# Changing a nanobody against an excisionase-family DNA binding protein

The target was an excisionase-family DNA binding domain protein from Flavobacteriaceae.

Target sequence: MSSKIQVQRICEYCKEEFTAKKTTTKYCSHKCNSRHYKEKVKQAKISKSNEETTHKITLEVEKLNVLEFLTPKQVSVLLSCSIKTVYRNIKKGNIKAINFGERTIRVKRSDIDDLFKM

Starting nanobody, numbered sequentially like the target: QVQLQESGGGLVQAGGSLRLSCAASGTNFLFPGMGWYRQAPGKERELVASITLSGRTDYADSVKGRFTISRDNAKNTVYLQMNSLKPEDTAVYYCAVVGLRGGNLPGIQQYWGQGTQVTVSS

Modelled complex:
């Protein structure tokens, strides 16, 4: 003769009451267990990707901290935009630039900082 | 969606110190401008301190020498170290960040935190 444990528990994913064979069972089904695990893994991957991206951008920005004049490419890094956007805004006059001719364009760093002065 | 999470406010005695933190999250990875504003009851919101991505700072005259703004770009977080606090520093302090929306200069956007109360008792 044997007895089986049956206890009422709350699923940690769907929050529905269910009958479990163990007092430690966390999920009402393999589906809920899998969904909860997949959600946790997804959030961890997103967080790690964001940290890696921010670290790379930080390193690029730190190299620019000592420069008084920037190339359009360096401006695009600082503004988090495409280089095409930088050139468009130089042409429109929204970004002040010094043109030495033959694709030698420079932007004063202080002029970029002033765009975002609070 | 840009989200700003402020912390570090509270009640402190005159002469004391507090450190405010504001972590930014969302689709923007780094903000060209970050700063702190404050608003006391019955007064207009005023800029307290700002810092650019390059590290250039600006301070209100009333806080110079007592407050220090800094940023940690790896954590996308701005800090305000407030020393030698006075009762007149009592206010709601707001984190603010500035970035480009859509990569176009006409789309410069300023985002605000919900504010954190700082109360300095005499």
């Amino acid at each position: 003769m044997s007895s089986k444990i049956q206890v009422q528990r709350i699923c940690e994913y769907c929050k529905e009451e269910f009958t479990a064979k163990k007092t430690t069972t966390k999920y009402c089904s393999h589906k809920c267990n899998s969904r909860h695990y997949k959600e946790k893994v997804k959030q961890a991957k997103i967080s790690k990707s964001n940290e890696e991206t921010t670290h790379k951008i930080t390193l690029e920005v730190e190299k620019l901290n000592v420069l008084e004049f920037l190339t359009p490419k360096q401006v695009s890094v600082l503004l988090s935009c495409s280089i095409k956007t930088v050139y468009r805004n130089i042409k429109k006059g929204n970004i002040k630039a010094i043109n030495f001719g033959e694709r030698t364009i420079r932007v004063k760093r202080s002029d970029i900082d002033d765009l975002f002065k609070m | 969606q840009v989200q700003l999470q402020e912390s570090g406010g509270g009640l402190v005695q005159a002469g004391g110190s507090l450190r405010l933190s504001c972590a930014a999250s969302g689709t923007n990875f780094l903000f060209p401008g970050m700063g702190w504003y404050r608003q006391a009851p019955g007064k207009e919101r005023e800029l307290v301190a700002s810092i650019t991505l390059s590290g250039r700072t600006d301070y209100a005259d009333s806080v110079k020498g007592r407050f220090t703004i800094s940023r940690d770009n790896a954590k996308n977080t701005v800090y305000l170290q407030m020393n030698s606090l006075k009762p007149e520093d009592t206010a709601v302090y707001y984190c603010a960040v500035v970035g480009l929306r859509g990569g176009n200069l006409p789309g410069i956007q300023q985002y605000w935190g919900q504010g954190t109360q700082v109360t300095v008792s005499s």

All structures and effects on binding described here were computed rather than measured.

## The target's C-terminal tail and helical face

The first mutant was Ser50Tyr + Gln110Phe. In the nanobody, Ser50 of CDR2 lay against target Met118, which Gln110 of CDR3 only grazed. Once both changes were made, the predicted interaction was about as strong as before, so neither was kept. Tyr50 packed on target Phe116 and hydrogen-bonded to its backbone, while Phe110 met Met118. The pose shifted, however, trading some contacts for others, which may have cancelled any gain.

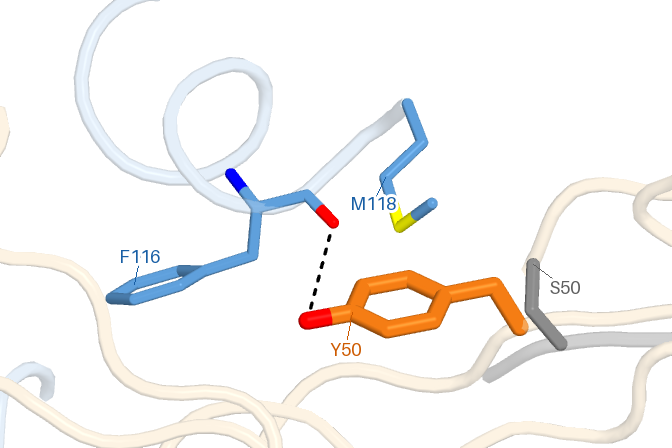
Ser50Tyr near target Phe116 and Met118, with the old side chain gray, the new one orange and target residues blue. Throughout, dashed lines are the polar contacts of just the one model drawn; the description keeps to bonds found in a majority of the models.

Next came Phe29Asn + Leu53Phe. Phe29 in CDR1 had rested on target Thr53 and Ile57, and Leu53 in CDR2 on Val61 and Leu78. Predicted binding was impaired, and the mutant could not be placed reliably. Losing one greasy side chain or enlarging the other could each have been responsible.

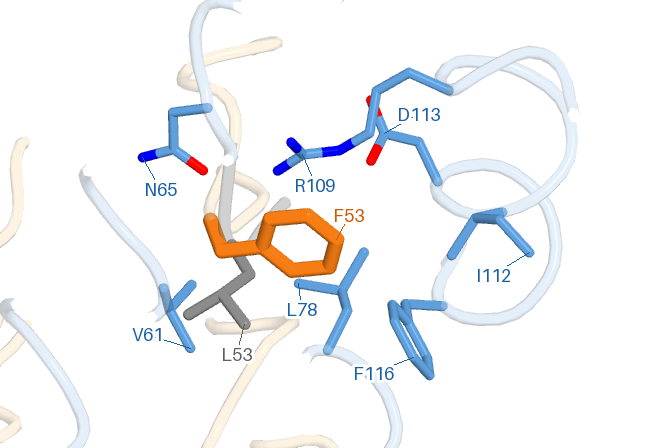
Leu53Phe among target Val61, Asn65, Leu78 and Asp113.

In Leu30Ser + Ala96Trp, CDR1's Leu30 had packed against target Ile57, while Ala96, at the base of CDR3, scarcely reached Met118. There was reason to expect much weaker binding. No trustworthy pose emerged. Serine may have left Ile57 uncovered, or tryptophan may have been too bulky.

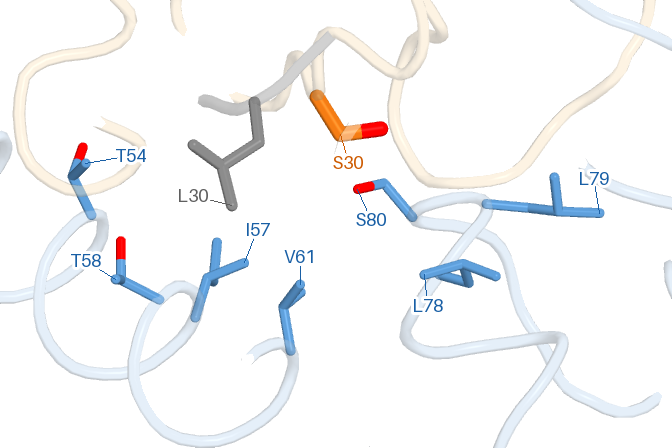
Leu30Ser, laid onto the earlier pose, near target Thr54, Ile57 and Ser80.

Leu100Phe + Leu105Ile altered CDR3, where Leu100 sat on target Leu79 and Phe116 and Leu105 had no lasting partner. Once these were introduced, the modelled interaction persisted essentially unaltered, and the parent sequence stayed. Phe100 met the same partners and Ile105 remained unengaged, though the nanobody's Leu53 left target Leu78. The patch apparently tolerated a ring without rewarding it.

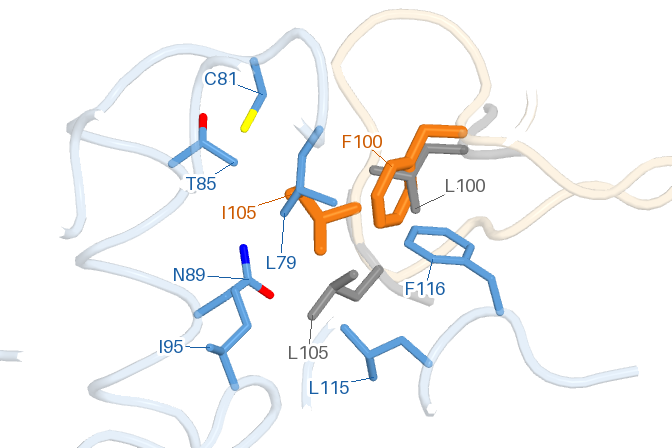
Leu100Phe and Leu105Ile, with target Leu79, Thr85, Asn89 and Phe116.

Leu30Phe + Ile108Thr replaced the leucine on target Ile57 and a CDR3 isoleucine on target Phe116. With this pair, the predicted hold loosened greatly, and no pose was convincing. A ring may have fitted poorly at position 30, or the smaller, polar threonine may have covered Phe116 inadequately.

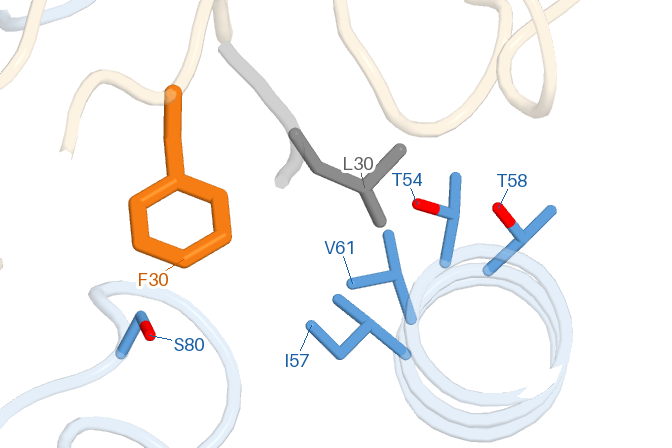
Leu30Phe beside target Thr54, Ile57 and Ser80.

## Around the edges of CDR1

Asn28Tyr + Gly99Arg changed a CDR1 and a CDR3 residue, neither in steady contact with the target. Once they were made, the predicted interaction was strengthened, and this mutant became the parent sequence. Tyr28 reached target Asn50, while Arg99 only brushed Phe116. The nanobody's Leu30 also picked up target Thr54 as its neighbour Phe29 left Thr53 and Ile57. The long aromatic side chain plausibly extended the interface along this helix, although the arginine may have contributed.

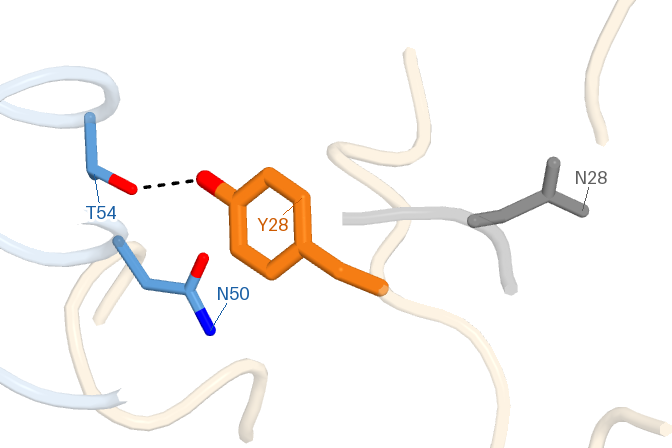
Asn28Tyr near target Asn50 and Thr54, with the old binder laid onto the new pose.

Gly33Pro + Asp58Ala + Pro106Met touched all three CDRs. Gly33 had made glancing contact with target Phe116, Asp58 with Lys117, and Pro106 with Asn89 and Asn94. Binding-wise, the mutant was predicted to be severely impaired, and it had no dependable pose. Such slight contacts did not explain this, but moving glycines and prolines in or out may have reshaped the loops.

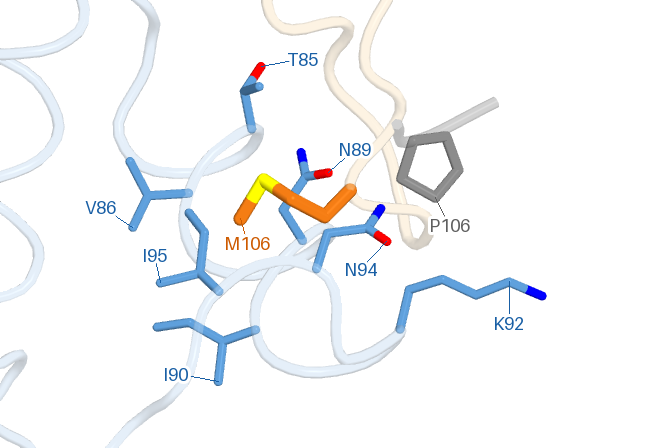
Pro106Met, laid onto the earlier pose, near target Asn89, Lys92 and Asn94.

Tyr28Lys + Leu30Glu put charges where Tyr28 had packed on target Asn50 and Leu30 on Thr54 and Ile57. There was reason to expect weaker binding. Lys28 found no stable partner, and Glu30 hydrogen-bonded to target Ser80 but gave up the leucine's packing. New backbone hydrogen bonds to target Asn65 and Asn89 apparently could not repay what CDR1 had lost.

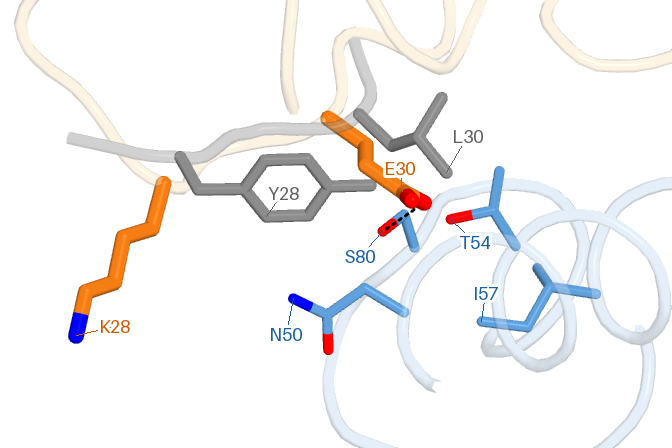
Leu30Glu and Tyr28Lys, with target Asn50, Thr54, Ile57 and Ser80.

In Gly35Gln + Ser54Gly, Gly35 at the end of CDR1 had no regular target contact, and Ser54 in CDR2 by now only skimmed target Asn65 and Arg109. Once these were introduced, the computed interaction strengthened, giving a new parent sequence. Gln35 hydrogen-bonded to the backbone of target Phe116, whereas Gly54 remained marginal. An amide suits the exposed backbone of a tail, so the glutamine was the likelier contributor, though it was not tested alone.

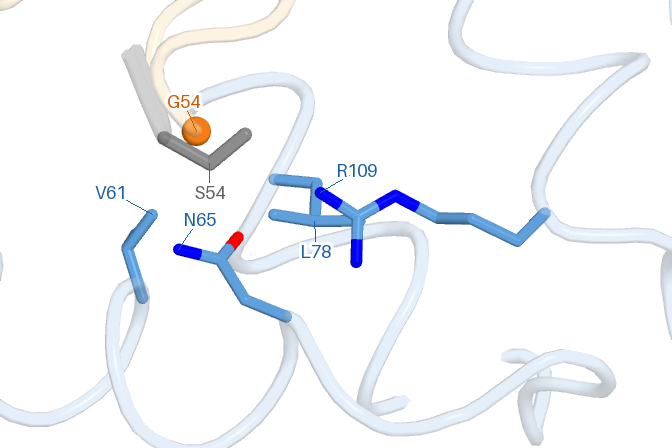
Ser54Gly near target Val61, Asn65, Leu78 and Arg109.

## CDR2 and the surface around target Asp113

The next mutant was Leu30Asp + Arg56His + Asn104Asp. Leu30 had packed on target Thr54 and Ile57, with a backbone hydrogen bond to Ser80. Arg56 in CDR2 had formed a salt bridge with target Asp113 and bonded to the Asn65 backbone, despite lying near the like-charged Arg109. Asn104 in CDR3 hardly met target Arg88. With these changes, the predicted hold loosened sharply. Asp30 kept Ile57 and bonded to Ser80 but lost Thr54, and His56 merely packed on Asp113. Asp104 gained salt bridges to target Arg88 and Lys92, but these probably counted for less than the lost packing and the arginine's bonds.

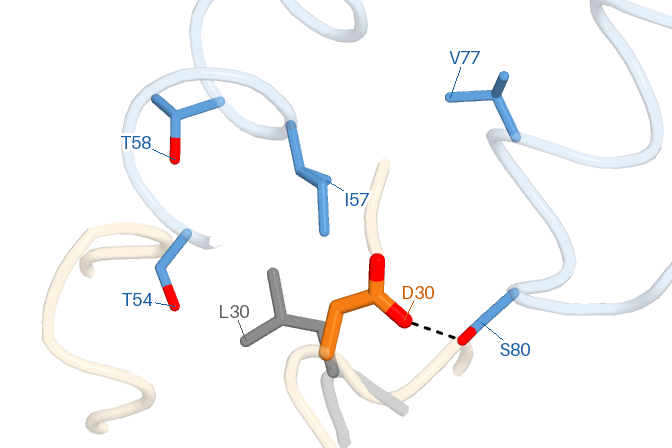
Leu30Asp near target Thr54, Ile57 and Ser80.

Ser50Tyr + Gly54Asn + Gln110Arg began from little contact: Ser50 grazed target Phe116, Gly54 grazed Val61, Asn65 and Arg109, and Gln110 had no steady partner. Once the changes were made, the modelled interaction was strengthened, and all three passed into the parent sequence. Tyr50 packed on target Phe116 and Lys117 and bonded to the Asp113 backbone. Asn54 packed on Val61 and Leu78 and hydrogen-bonded to Asn65 and Asp113, while Arg110 only brushed the tail. The nanobody's Asp58 also gained a salt bridge to target Lys117. Both new CDR2 side chains seemed suited to this mixed polar and greasy surface, although Tyr50 had brought no net gain in the first mutant's setting.

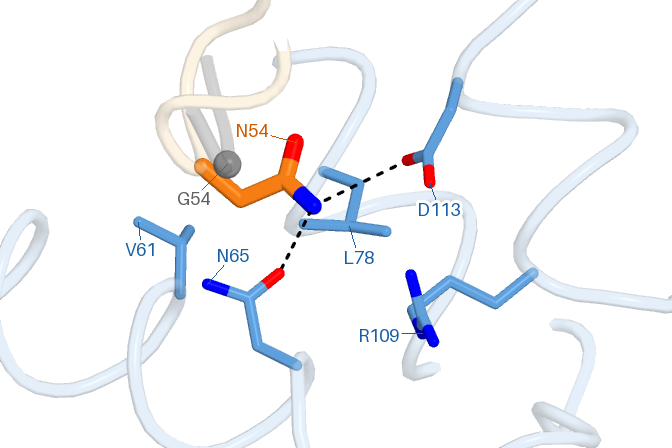
Gly54Asn among target Val61, Asn65, Leu78, Arg109 and Asp113.

Tyr50Ser + Thr52Ile removed the tyrosine spanning target Asp113, Phe116 and Lys117, along with a threonine resting on Asp113. Predicted binding was impaired. Ser50 made no lasting contact, Ile52 still packed on Asp113, and the nanobody's Leu100 came away from target Phe116. Serine was probably too short, though a greasy isoleucine beside a carboxylate may also have cost something.

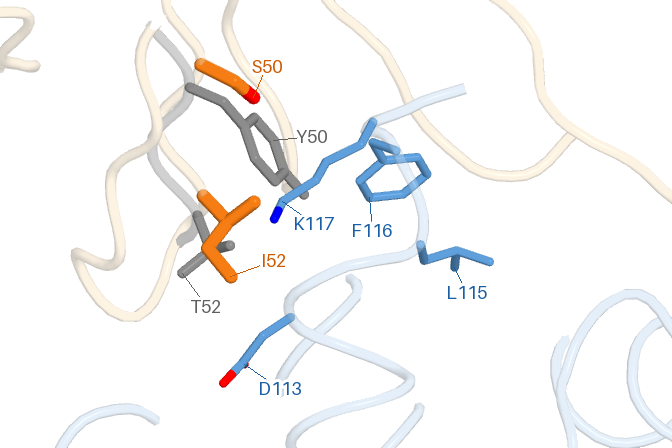
Tyr50Ser and Thr52Ile, with target Asp113, Phe116 and Lys117.

In Pro32Glu + Leu53Ala + Asn54Glu, CDR1's Pro32 had packed on target Leu79 and Phe116, Leu53 on Val61, and Asn54 had bonded to Asn65 and Asp113. There was reason to expect far weaker binding, and the mutant could not be positioned with confidence. Charge on the greasy patch, reduced cover of Val61 and a longer acid near Asp113 were all plausible causes.

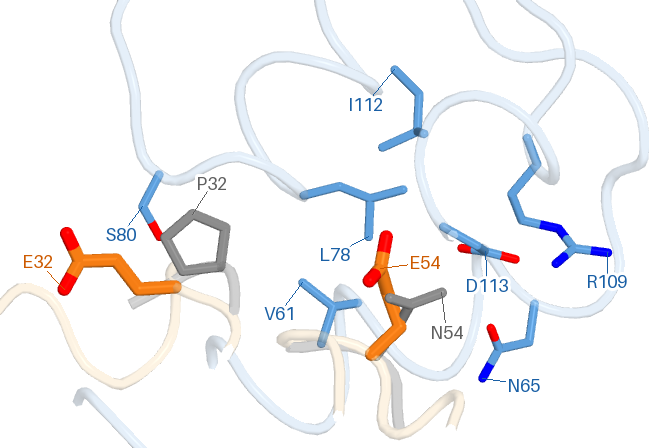
Asn54Glu and Pro32Glu, laid onto the earlier pose, with target Val61, Asn65, Leu78 and Asp113.

## Nanobody positions 28 and 54 together

Tyr28Asn + Asn54Lys + Leu100Ile came next. Tyr28 had packed on target Asn50 and hydrogen-bonded to Thr54, Asn54 had linked Asn65 and Asp113, and Leu100 had lain on Thr85, Asn89 and Phe116. Once these were introduced, the predicted interaction weakened greatly. Asn28 lost touch, Lys54 only skimmed the surface, and Ile100 moved to target Leu79 and Cys81. The nanobody's Tyr50 and Thr52 also let go of target Asp113, suggesting that CDR2 had been unseated.

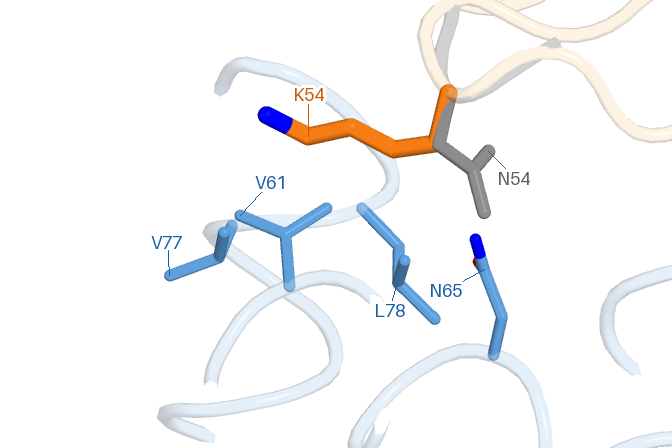
Asn54Lys near target Val61, Asn65, Val77 and Leu78, with the old binder laid onto the new pose.

Tyr28Ile + Asn54Asp + Asn104Asp replaced the same tyrosine on target Asn50 and Thr54, the asparagine linking Asn65 and Asp113, and the one grazing Arg88. With these, the computed hold was about unchanged, and the parent sequence was retained. Ile28 still packed on Asn50, and Asp104 remained peripheral. Asp54 kept its packing and its bonds to Asn65 but exchanged Asp113 for a salt bridge with target Arg109. Other CDR2 contacts with Asp113 faded while the nanobody's Arg56 paired with target Glu68, apparently an even trade.

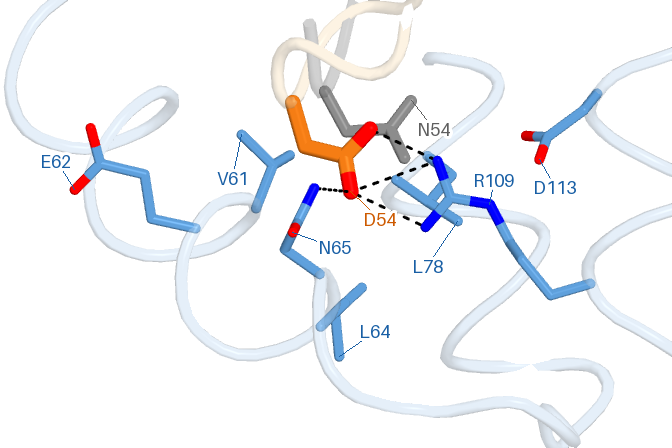
Asn54Asp among target Val61, Asn65, Leu78, Arg109 and Asp113.

Tyr28Gly + Asn54Asp again removed the tyrosine on target Asn50 and Thr54 and the amide between Asn65 and Asp113. Once these were made, the predicted interaction was undermined. Asp54 behaved much as before, but Gly28 made no steady contact, and the nanobody's Phe29 and Leu30 lost their contacts with target Ser80. This pointed to a need for bulk at position 28, although the previous mutant had also carried Asp104.

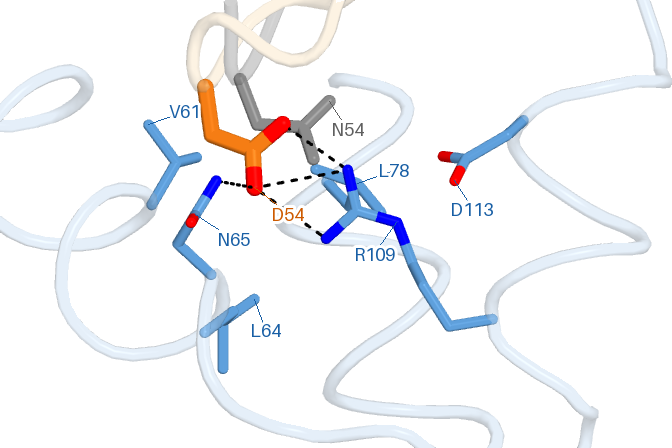
Asn54Asp with target Val61, Leu64, Asn65, Leu78, Arg109 and Asp113.

## The whole interface

The best design carried Asn28Tyr + Gly35Gln + Ser50Tyr + Ser54Asn + Gly99Arg + Gln110Arg. It was predicted to bind far better than the starting nanobody, with moderate confidence in the modelled interface.

Final sequence: QVQLQESGGGLVQAGGSLRLSCAASGTYFLFPGMQWYRQAPGKERELVAYITLNGRTDYADSVKGRFTISRDNAKNTVYLQMNSLKPEDTAVYYCAVVRLRGGNLPGIQRYWGQGTQVTVSS

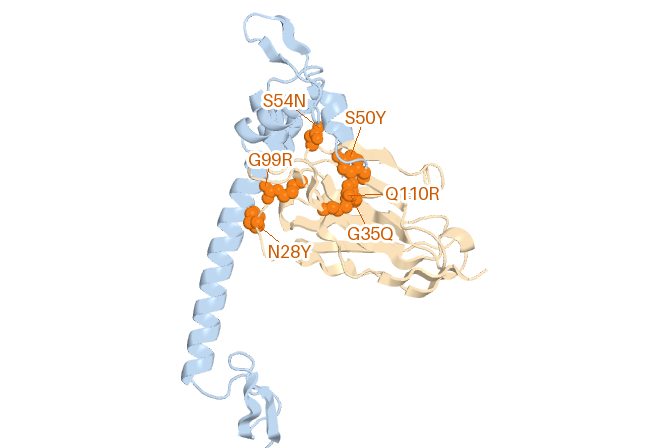
The final complex, with the target pale blue, the binder pale orange and side chains that differ from the start as orange spheres.

The predictions favored hydrophobic cover for target Phe116, supplied by the nanobody's Pro32, Tyr50, Val98, Leu100 and Ile108, with Gln35 bonding to the target backbone there. Along the target helix from Asn50 to Ile57, they favored a sizeable uncharged side chain at nanobody position 28, tyrosine or perhaps isoleucine, and leucine at 30. In CDR2, they favored Leu53 on target Val61, a compact hydrogen-bonding residue at 54 (asparagine or perhaps aspartate) facing target Asn65, Arg56 paired with target Asp113, and Asp58 with target Lys117. Arg99 and Arg110 were carried along without a clear role.

The predictions disfavored mutants that shrank nanobody position 28 or 50, replaced Leu30, put a long charged residue at 54, or disturbed the loops' glycines and prolines. Because changes always came in combination, these preferences remained inferences, but new salt bridges at the rim did not appear to make up for lost packing and hydrogen bonds.